Editing a nanobody against thioredoxin

The target is thioredoxin from Roseiconus lacunae: MKEIGESDFQSVVLDSEGVVLVDFWATWCGPCQRQGPVIDELSTEMGKQFVFAKVDIDQHPNLAYEYGIEALPTLMVFKGGKAVEQLVGMHDADQLRKSLESAAAE

The starting nanobody, numbered sequentially along its chain: QVQLQESGGGLVQAGGSLRLSCAASGSIFSMLIMGWYRQAPGKQRELVAVIDGGDTDYADSVKGRFTISRDNAKNTVYLQMDSLRPEDTAVYYCNAKLYGEYVRFYWGQGTQVTVSS

Predicted complex (target, then binder):
Amino acid sequence: MKEIGESDFQSVVLDSEGVVLVDFWATWCGPCQRQGPVIDELSTEMGKQFVFAKVDIDQHPNLAYEYGIEALPTLMVFKGGKAVEQLVGMHDADQLRKSLESAAAE
Amino acid sequence: QVQLQESGGGLVQAGGSLRLSCAASGSIFSMLIMGWYRQAPGKQRELVAVIDGGDTDYADSVKGRFTISRDNAKNTVYLQMDSLRPEDTAVYYCNAKLYGEYVRFYWGQGTQVTVSS
């Protein structure tokens, strides 16, 4: 899963024509530590179809502010550079796969 | 919804003292883990102090000089800053965290502390 921030969010997420999953996290967030491995495994399965990235909100507070991140983990699904779904809390691989495939079909 | 309002920042000479206050709105104040962070120009935001119930912890750079405390009756957390140094110059942010199945967090708008040499 690619670690991104303010300098590459535009090119990786907003300029993408496809579907991108962004994991907003922080080191002090216990549930985030369990969410990361789920997304890493999913990215191995689906990394040719979808882009997977993570943003540390302590290192990039302006991104967290811009997207209204008020709880962690928060996963955002982008399609064609637009946020199409926001998932607050932990989600398993089946839930994330459904969200990604739904975004791709739109 | 928790809203945080900081006050007490300002300009002070090295060796001086300031007391920051953070008033919290909402009925869950006693359940919150409260803290102070600071961000100096061109640097990452860093933890200064945290209070969780009766337990406190501090960044090494401020131990012995700063004291965090709280008053549950006033829904307020404080940062007493003594023996201030120019490197303490930063915007200081109040932070609250509510731990559960996921972590909710809240930030104040910040208060400027400037320590002149």

However plausible they seem, all structures and binding effects here are computed predictions, not measurements.

Trial 1. Problem: What do Y102L, R104Y and F105P do to the binder's CDR3 loop? Solution: Predicted affinity falls sharply. Binder Tyr102 originally rests on target Ala71, Val88 and Gly89, while binder Phe105 lies against target Trp28, Ile57 and Ile69 through Leu72. The variant has no reliable pose. Proline lacks an amide hydrogen and could disrupt the backbone hydrogen bond from position 105 to target Glu70, but the edits cannot be judged separately.

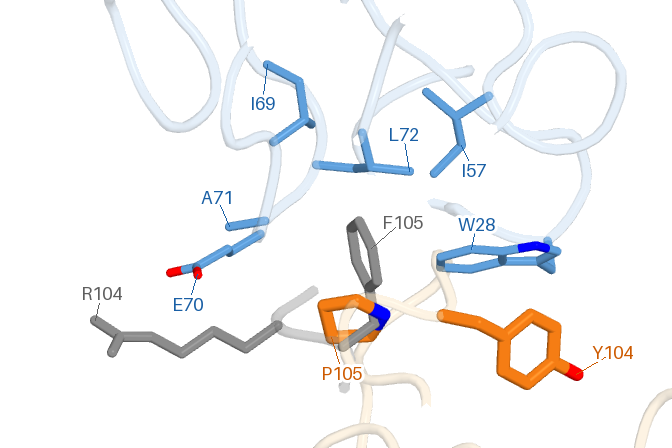
F105P and R104Y overlaid on the earlier pose near target Trp28 and Glu70, with old side chains gray, new ones orange and target residues blue. Here and below, any dashes link polar atoms that lie close in one sampled model; the description keeps to bonds found in a majority of the models.

Trial 2. Problem: How does the binder fare with K97E, Y102R and F105G? Solution: There is a large fall in predicted affinity. Binder Lys97, which leans on target Trp28 in the baseline, reverses its charge, and two aromatic rings disappear. Lost packing is a plausible cause, although the new contacts are uncertain.

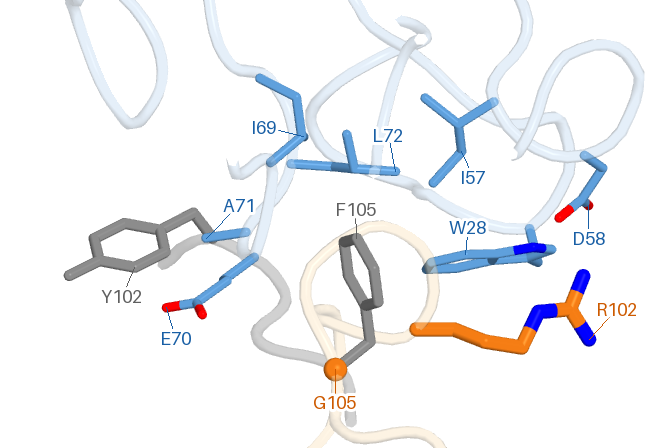
F105G and Y102R overlaid on the earlier pose near target Trp28, Ile57 and Ala71.

Trial 3. Problem: What about pairing R104Y with F105H? Solution: Predicted affinity again falls steeply, and the binder cannot be placed with confidence. Its Arg104 only grazes target Glu70 and Ala71 in the baseline, so suspicion rests on the polar histidine entering a largely hydrophobic patch. The new tyrosine may also contribute.

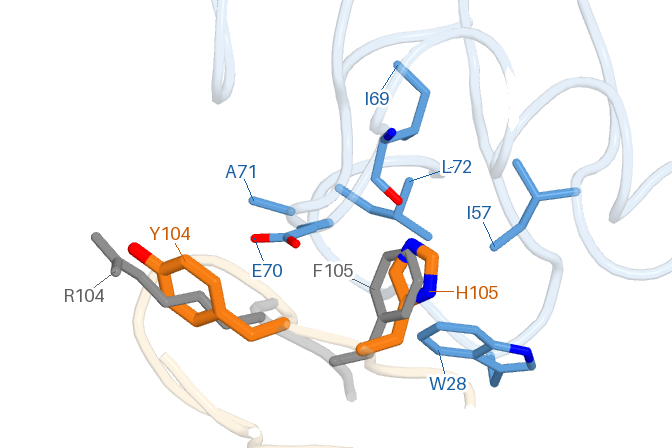
F105H and R104Y beside target Trp28, Ile57 and Glu70.

Trial 4. Problem: What does K97F do by itself? Solution: It brings a large fall in predicted affinity. Binder Lys97 lies against target Trp28, whereas the phenylalanine variant finds no dependable pose. A flexible, positively charged side chain can interact favorably with a tryptophan ring, which may be what is lost.

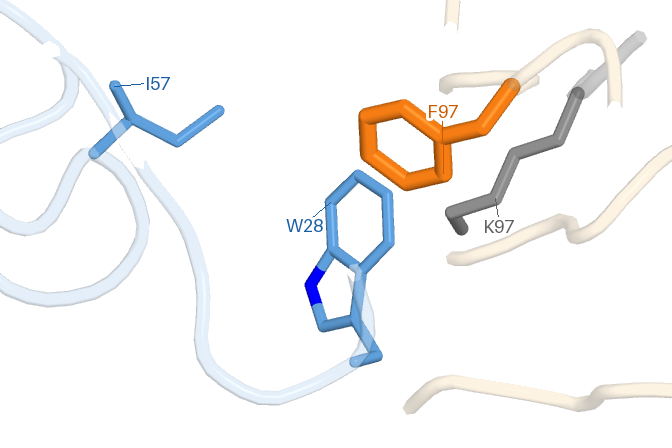
K97F near target Trp28 and Ile57.

Trial 5. Problem: What follows from M31L in CDR1 with E101D and F105M in CDR3? Solution: Predicted affinity rises, and all three edits enter the baseline. Binder Met105 loses target Ile69 but keeps the other packing and the backbone bond to target Glu70. Binder residue 31 still has no lasting contact, and residue 101 still skims target Pro31. Elsewhere, binder Arg45 meets target Pro61 and binder Val103 leaves target Cys29. Flexible methionine may fit the patch more comfortably, though this trial does not isolate it.

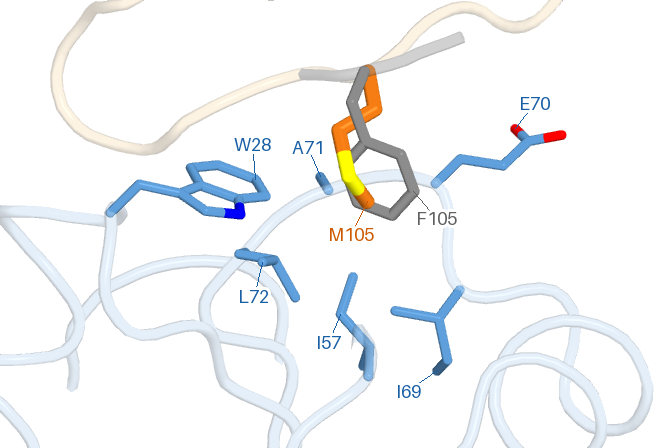
F105M among target Trp28, Ile57, Ile69 and Leu72.

Trial 6. Problem: How does the binder respond to L98D in CDR3? Solution: Its predicted affinity falls. Neither leucine nor aspartate touches the target consistently, so contacts do not explain this. A charge here might disturb the loop's shape.

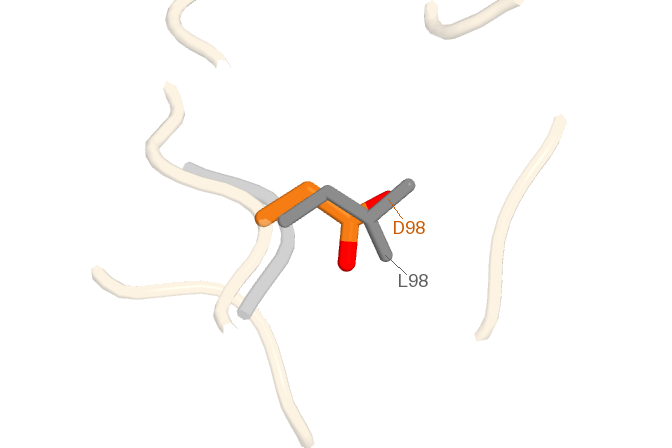
L98D, with no target residue near enough to draw.

Trial 7. Problem: What is the effect of Y102G? Solution: Predicted affinity falls a long way, leaving no trustworthy pose. Glycine removes the binder ring that covers target Ala71, Val88 and Gly89, and makes the backbone more flexible. Either could matter, but this lone edit shows that the predictions depend on Tyr102.

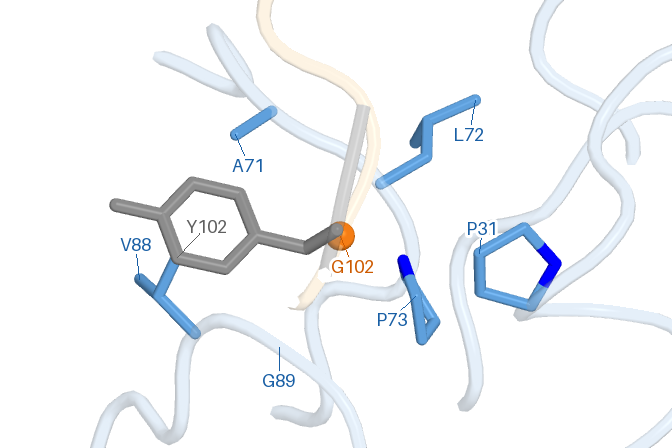
Y102G beside target Ala71, Val88 and Gly89.

Trial 8. Problem: Where does combining K97E with M105F lead? Solution: To a steep fall in predicted affinity, with the binding geometry unresolved. The starting binder accommodates Phe105, so the likelier cause is glutamate replacing the lysine beside target Trp28. The pair alone cannot settle that.

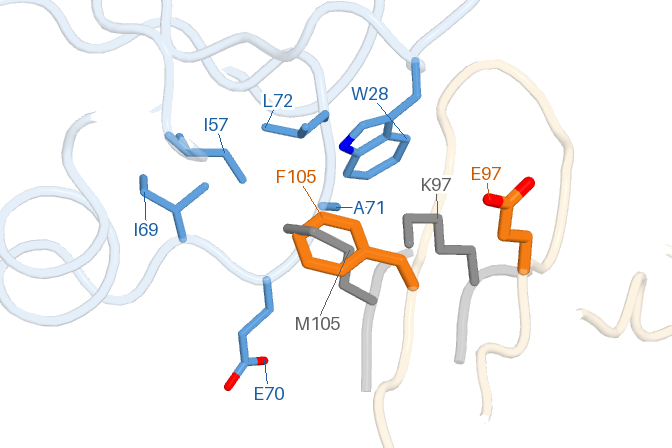
M105F and K97E near target Trp28, Ile57 and Glu70.

Trial 9. Problem: What happens with G100R, Y102M and V103S? Solution: Predicted affinity falls heavily. In the baseline, binder Val103 nestles against target Trp28 and Pro31 and shares a backbone hydrogen bond with target Leu72. Serine offers less hydrophobic surface, while the binder also loses its Tyr102 ring and flexible Gly100. Any of these could explain why no convincing pose emerges.

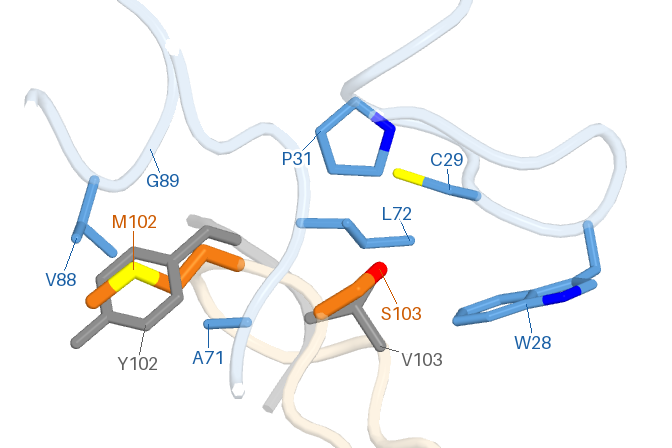
V103S and Y102M near target Trp28, Pro31 and Val88.

Trial 10. Problem: What does I33T in CDR1 bring? Solution: A rise in predicted affinity, so Thr33 joins the baseline. This binder position makes no sustained target contact before or after. The smaller, more polar side chain may act indirectly, but the contacts supply no reason.

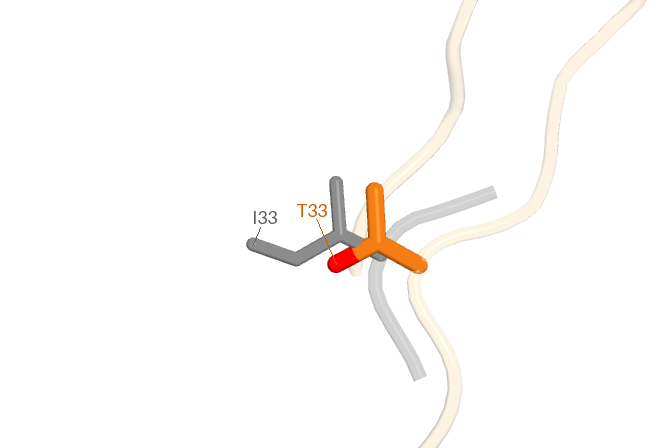
I33T, with no target residue within drawing range.

Trial 11. Problem: How do K97Y, Y102N and R104F play out? Solution: Predicted affinity falls far below the baseline, and the pose becomes uncertain. The binder gives up its lysine on target Trp28 and its ring on target Ala71, Val88 and Gly89. Both positions are sensitive to single edits, and the new aromatics apparently cannot compensate.

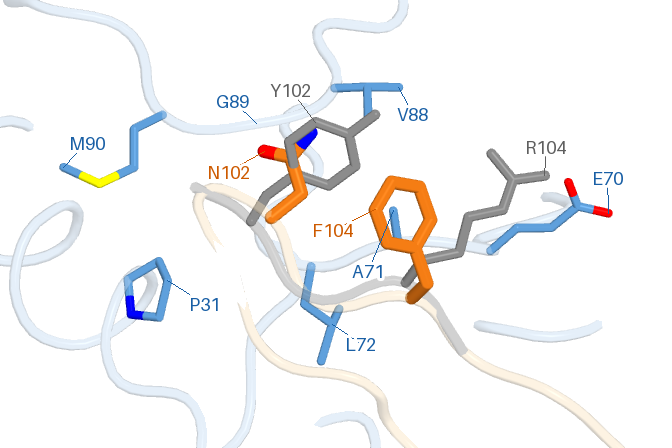
Y102N and R104F beside target Glu70, Ala71 and Val88.

Trial 12. Problem: And if the edits are Y99H and R104Q? Solution: Predicted affinity rises, and both are carried forward. Binder Gln104 hydrogen bonds to the backbone of target Glu70, which arginine only brushes. Binder residue 99 stays in light contact with target Trp28. In the binder's framework, Gln44 shifts from target Gln59 to Pro61, and binder Val103 regains target Cys29. The glutamine amide's new bond is an appealing explanation, but neither edit is tested alone.

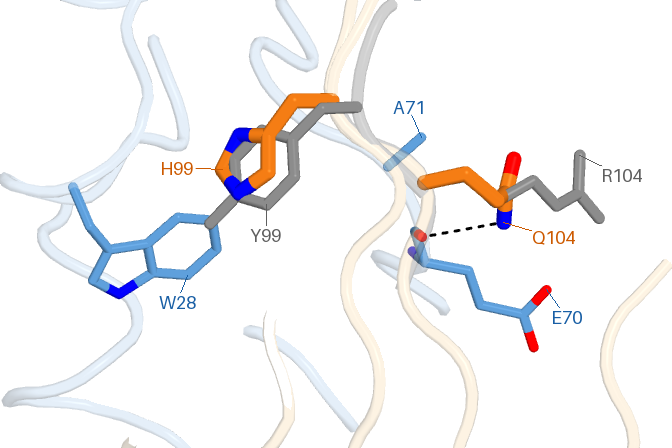
R104Q and Y99H near target Trp28, Glu70 and Ala71.

Trial 13. Problem: What does M105F do on its own? Solution: Predicted affinity falls. Binder Phe105 keeps the backbone bond to target Glu70 and adds packing against target Ile69 and Ala71, yet binder Gln44 loses target Pro61. The rigid ring may seat the nanobody differently. Touching more of the target locally need not improve the whole interface.

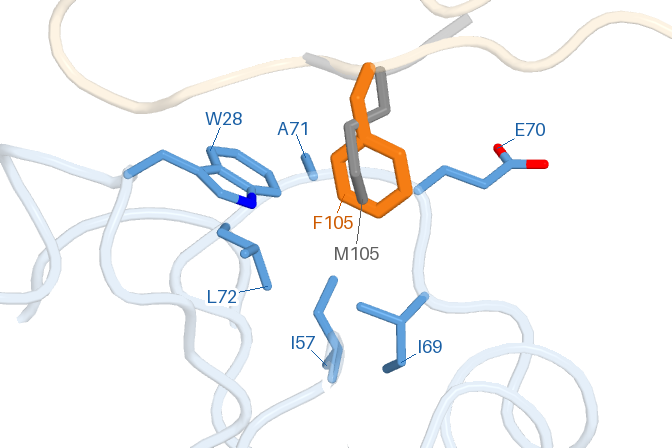
M105F among target Trp28, Ile69 and Ala71.

Trial 14. Problem: What comes of D101Y with V103A? Solution: A large fall in predicted affinity, with no well-defined pose. Alanine probably cannot fill the space that binder Val103 occupies against target Trp28 and Cys29. Tyrosine might also crowd the loop where binder Asp101 skims target Pro31.

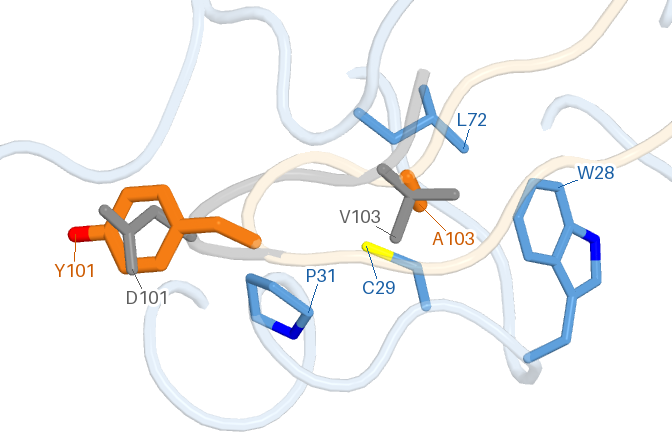
V103A and D101Y near target Trp28, Cys29 and Pro31.

Trial 15. Problem: How do D101G and Y102H compare with the baseline? Solution: With this pair, predicted affinity falls. Binder His102 holds on to target Val88 but loses Ala71 and Gly89, while binder Gly101 only brushes target Pro31 and Met90. The smaller ring seems to cover this surface less well, though glycine could also loosen the loop.

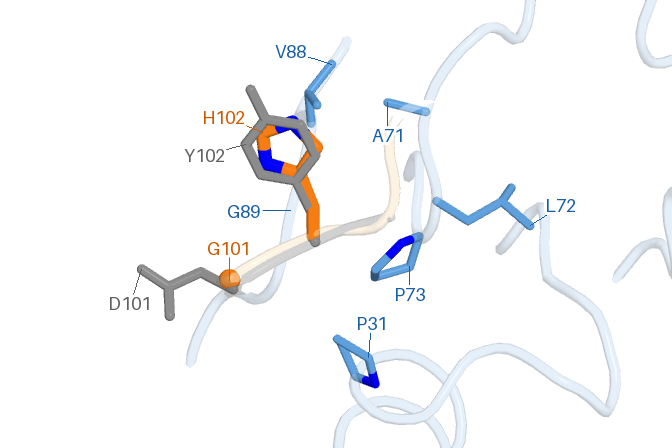
Y102H and D101G beside target Pro31, Ala71, Val88 and Gly89.

Trial 16. Problem: What should we expect from G100D, D101E and V103I? Solution: Predicted affinity falls sharply. Binder Ile103 keeps valine's contacts and adds target Pro31, which binder residue 101 still grazes and residue 100 no longer reliably reaches. Binder Gln44 moves from target Pro61 back to Gln59. Extra bulk or the loss of glycine may strain the loop, but the contacts hardly explain so large a fall.

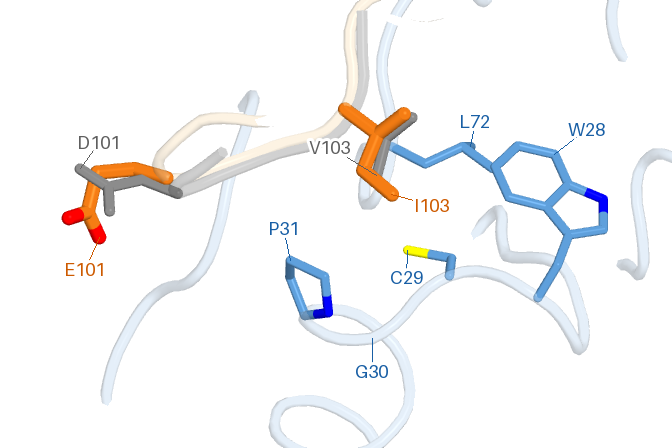
V103I and D101E near target Trp28, Cys29 and Pro31.

Trial 17. Problem: What is the result of K97E alone? Solution: Predicted affinity falls steeply. Binder Glu97 still lies against target Trp28, while binder Gln44 trades target Pro61 for Gln59. Since phenylalanine also fares badly here, the tryptophan probably favors lysine's positive charge and long, flexible chain over mere contact.

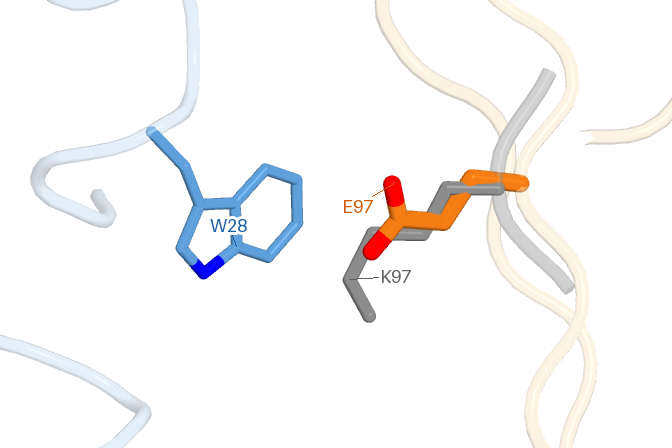
K97E beside target Trp28.

Trial 18. Problem: What do G100A, Y102S and V103Q do together? Solution: They cause a large fall in predicted affinity, and the variant cannot be reliably positioned. Serine removes the binder's ring from target Ala71, Val88 and Gly89, and polar glutamine replaces the valine against target Trp28 and Cys29. Poorer packing is likely, though each edit's share is unknown.

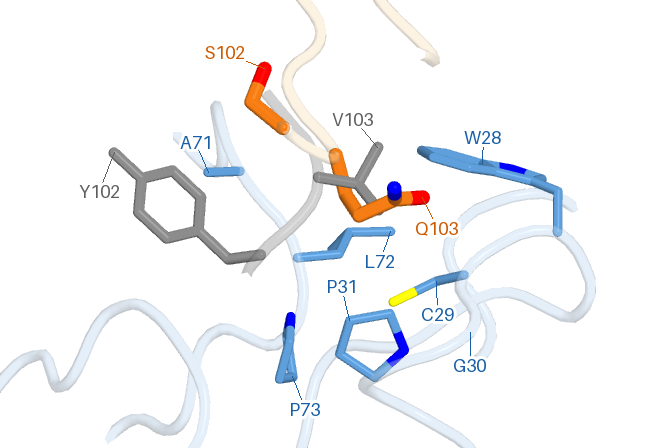
V103Q and Y102S near target Trp28, Cys29 and Ala71.

The best design is the baseline from trial 12, carrying M31L, I33T, Y99H, E101D, R104Q and F105M. Its predicted affinity is far above that of the start, and its interface is modelled with moderate confidence.

Its sequence is: QVQLQESGGGLVQAGGSLRLSCAASGSIFSLLTMGWYRQAPGKQRELVAVIDGGDTDYADSVKGRFTISRDNAKNTVYLQMDSLRPEDTAVYYCNAKLHGDYVQMYWGQGTQVTVSS

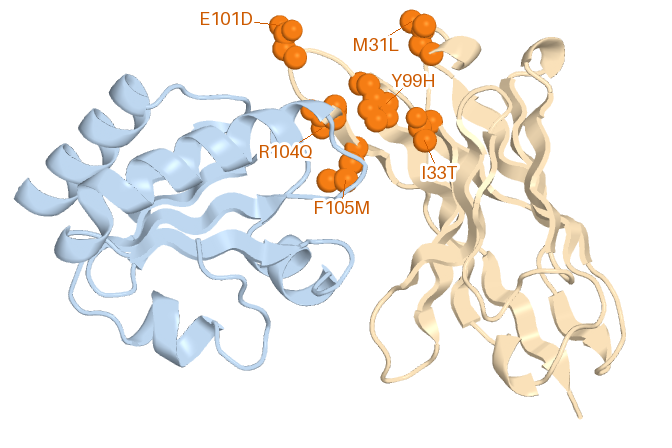
The final complex, with the target pale blue, the binder pale orange and side chains that differ from the start as orange spheres.

What, then, does this target want? The predictions favor a CDR3 whose backbone bonds to target Leu72 and Glu70 through binder positions 103 and 105. Around target Trp28, they favor a binder with positively charged Lys97, compact hydrophobic Val103 and flexible Met105, although position 103 is never edited alone. Binder position 102 is best served by tyrosine's broad ring over target Ala71, Val88 and Gly89. Polar amides complete the modelled interface: binder Gln104 bonds to the target's Glu70 backbone, and binder Gln44 bonds to target Glu6 while resting on target Pro61. In the binder, the predictions disfavor acidic or aromatic residues at 97, aspartate at 98, loss of the tyrosine at 102, and combinations that replace Gly100 or Val103 or put proline, glycine or histidine at 105.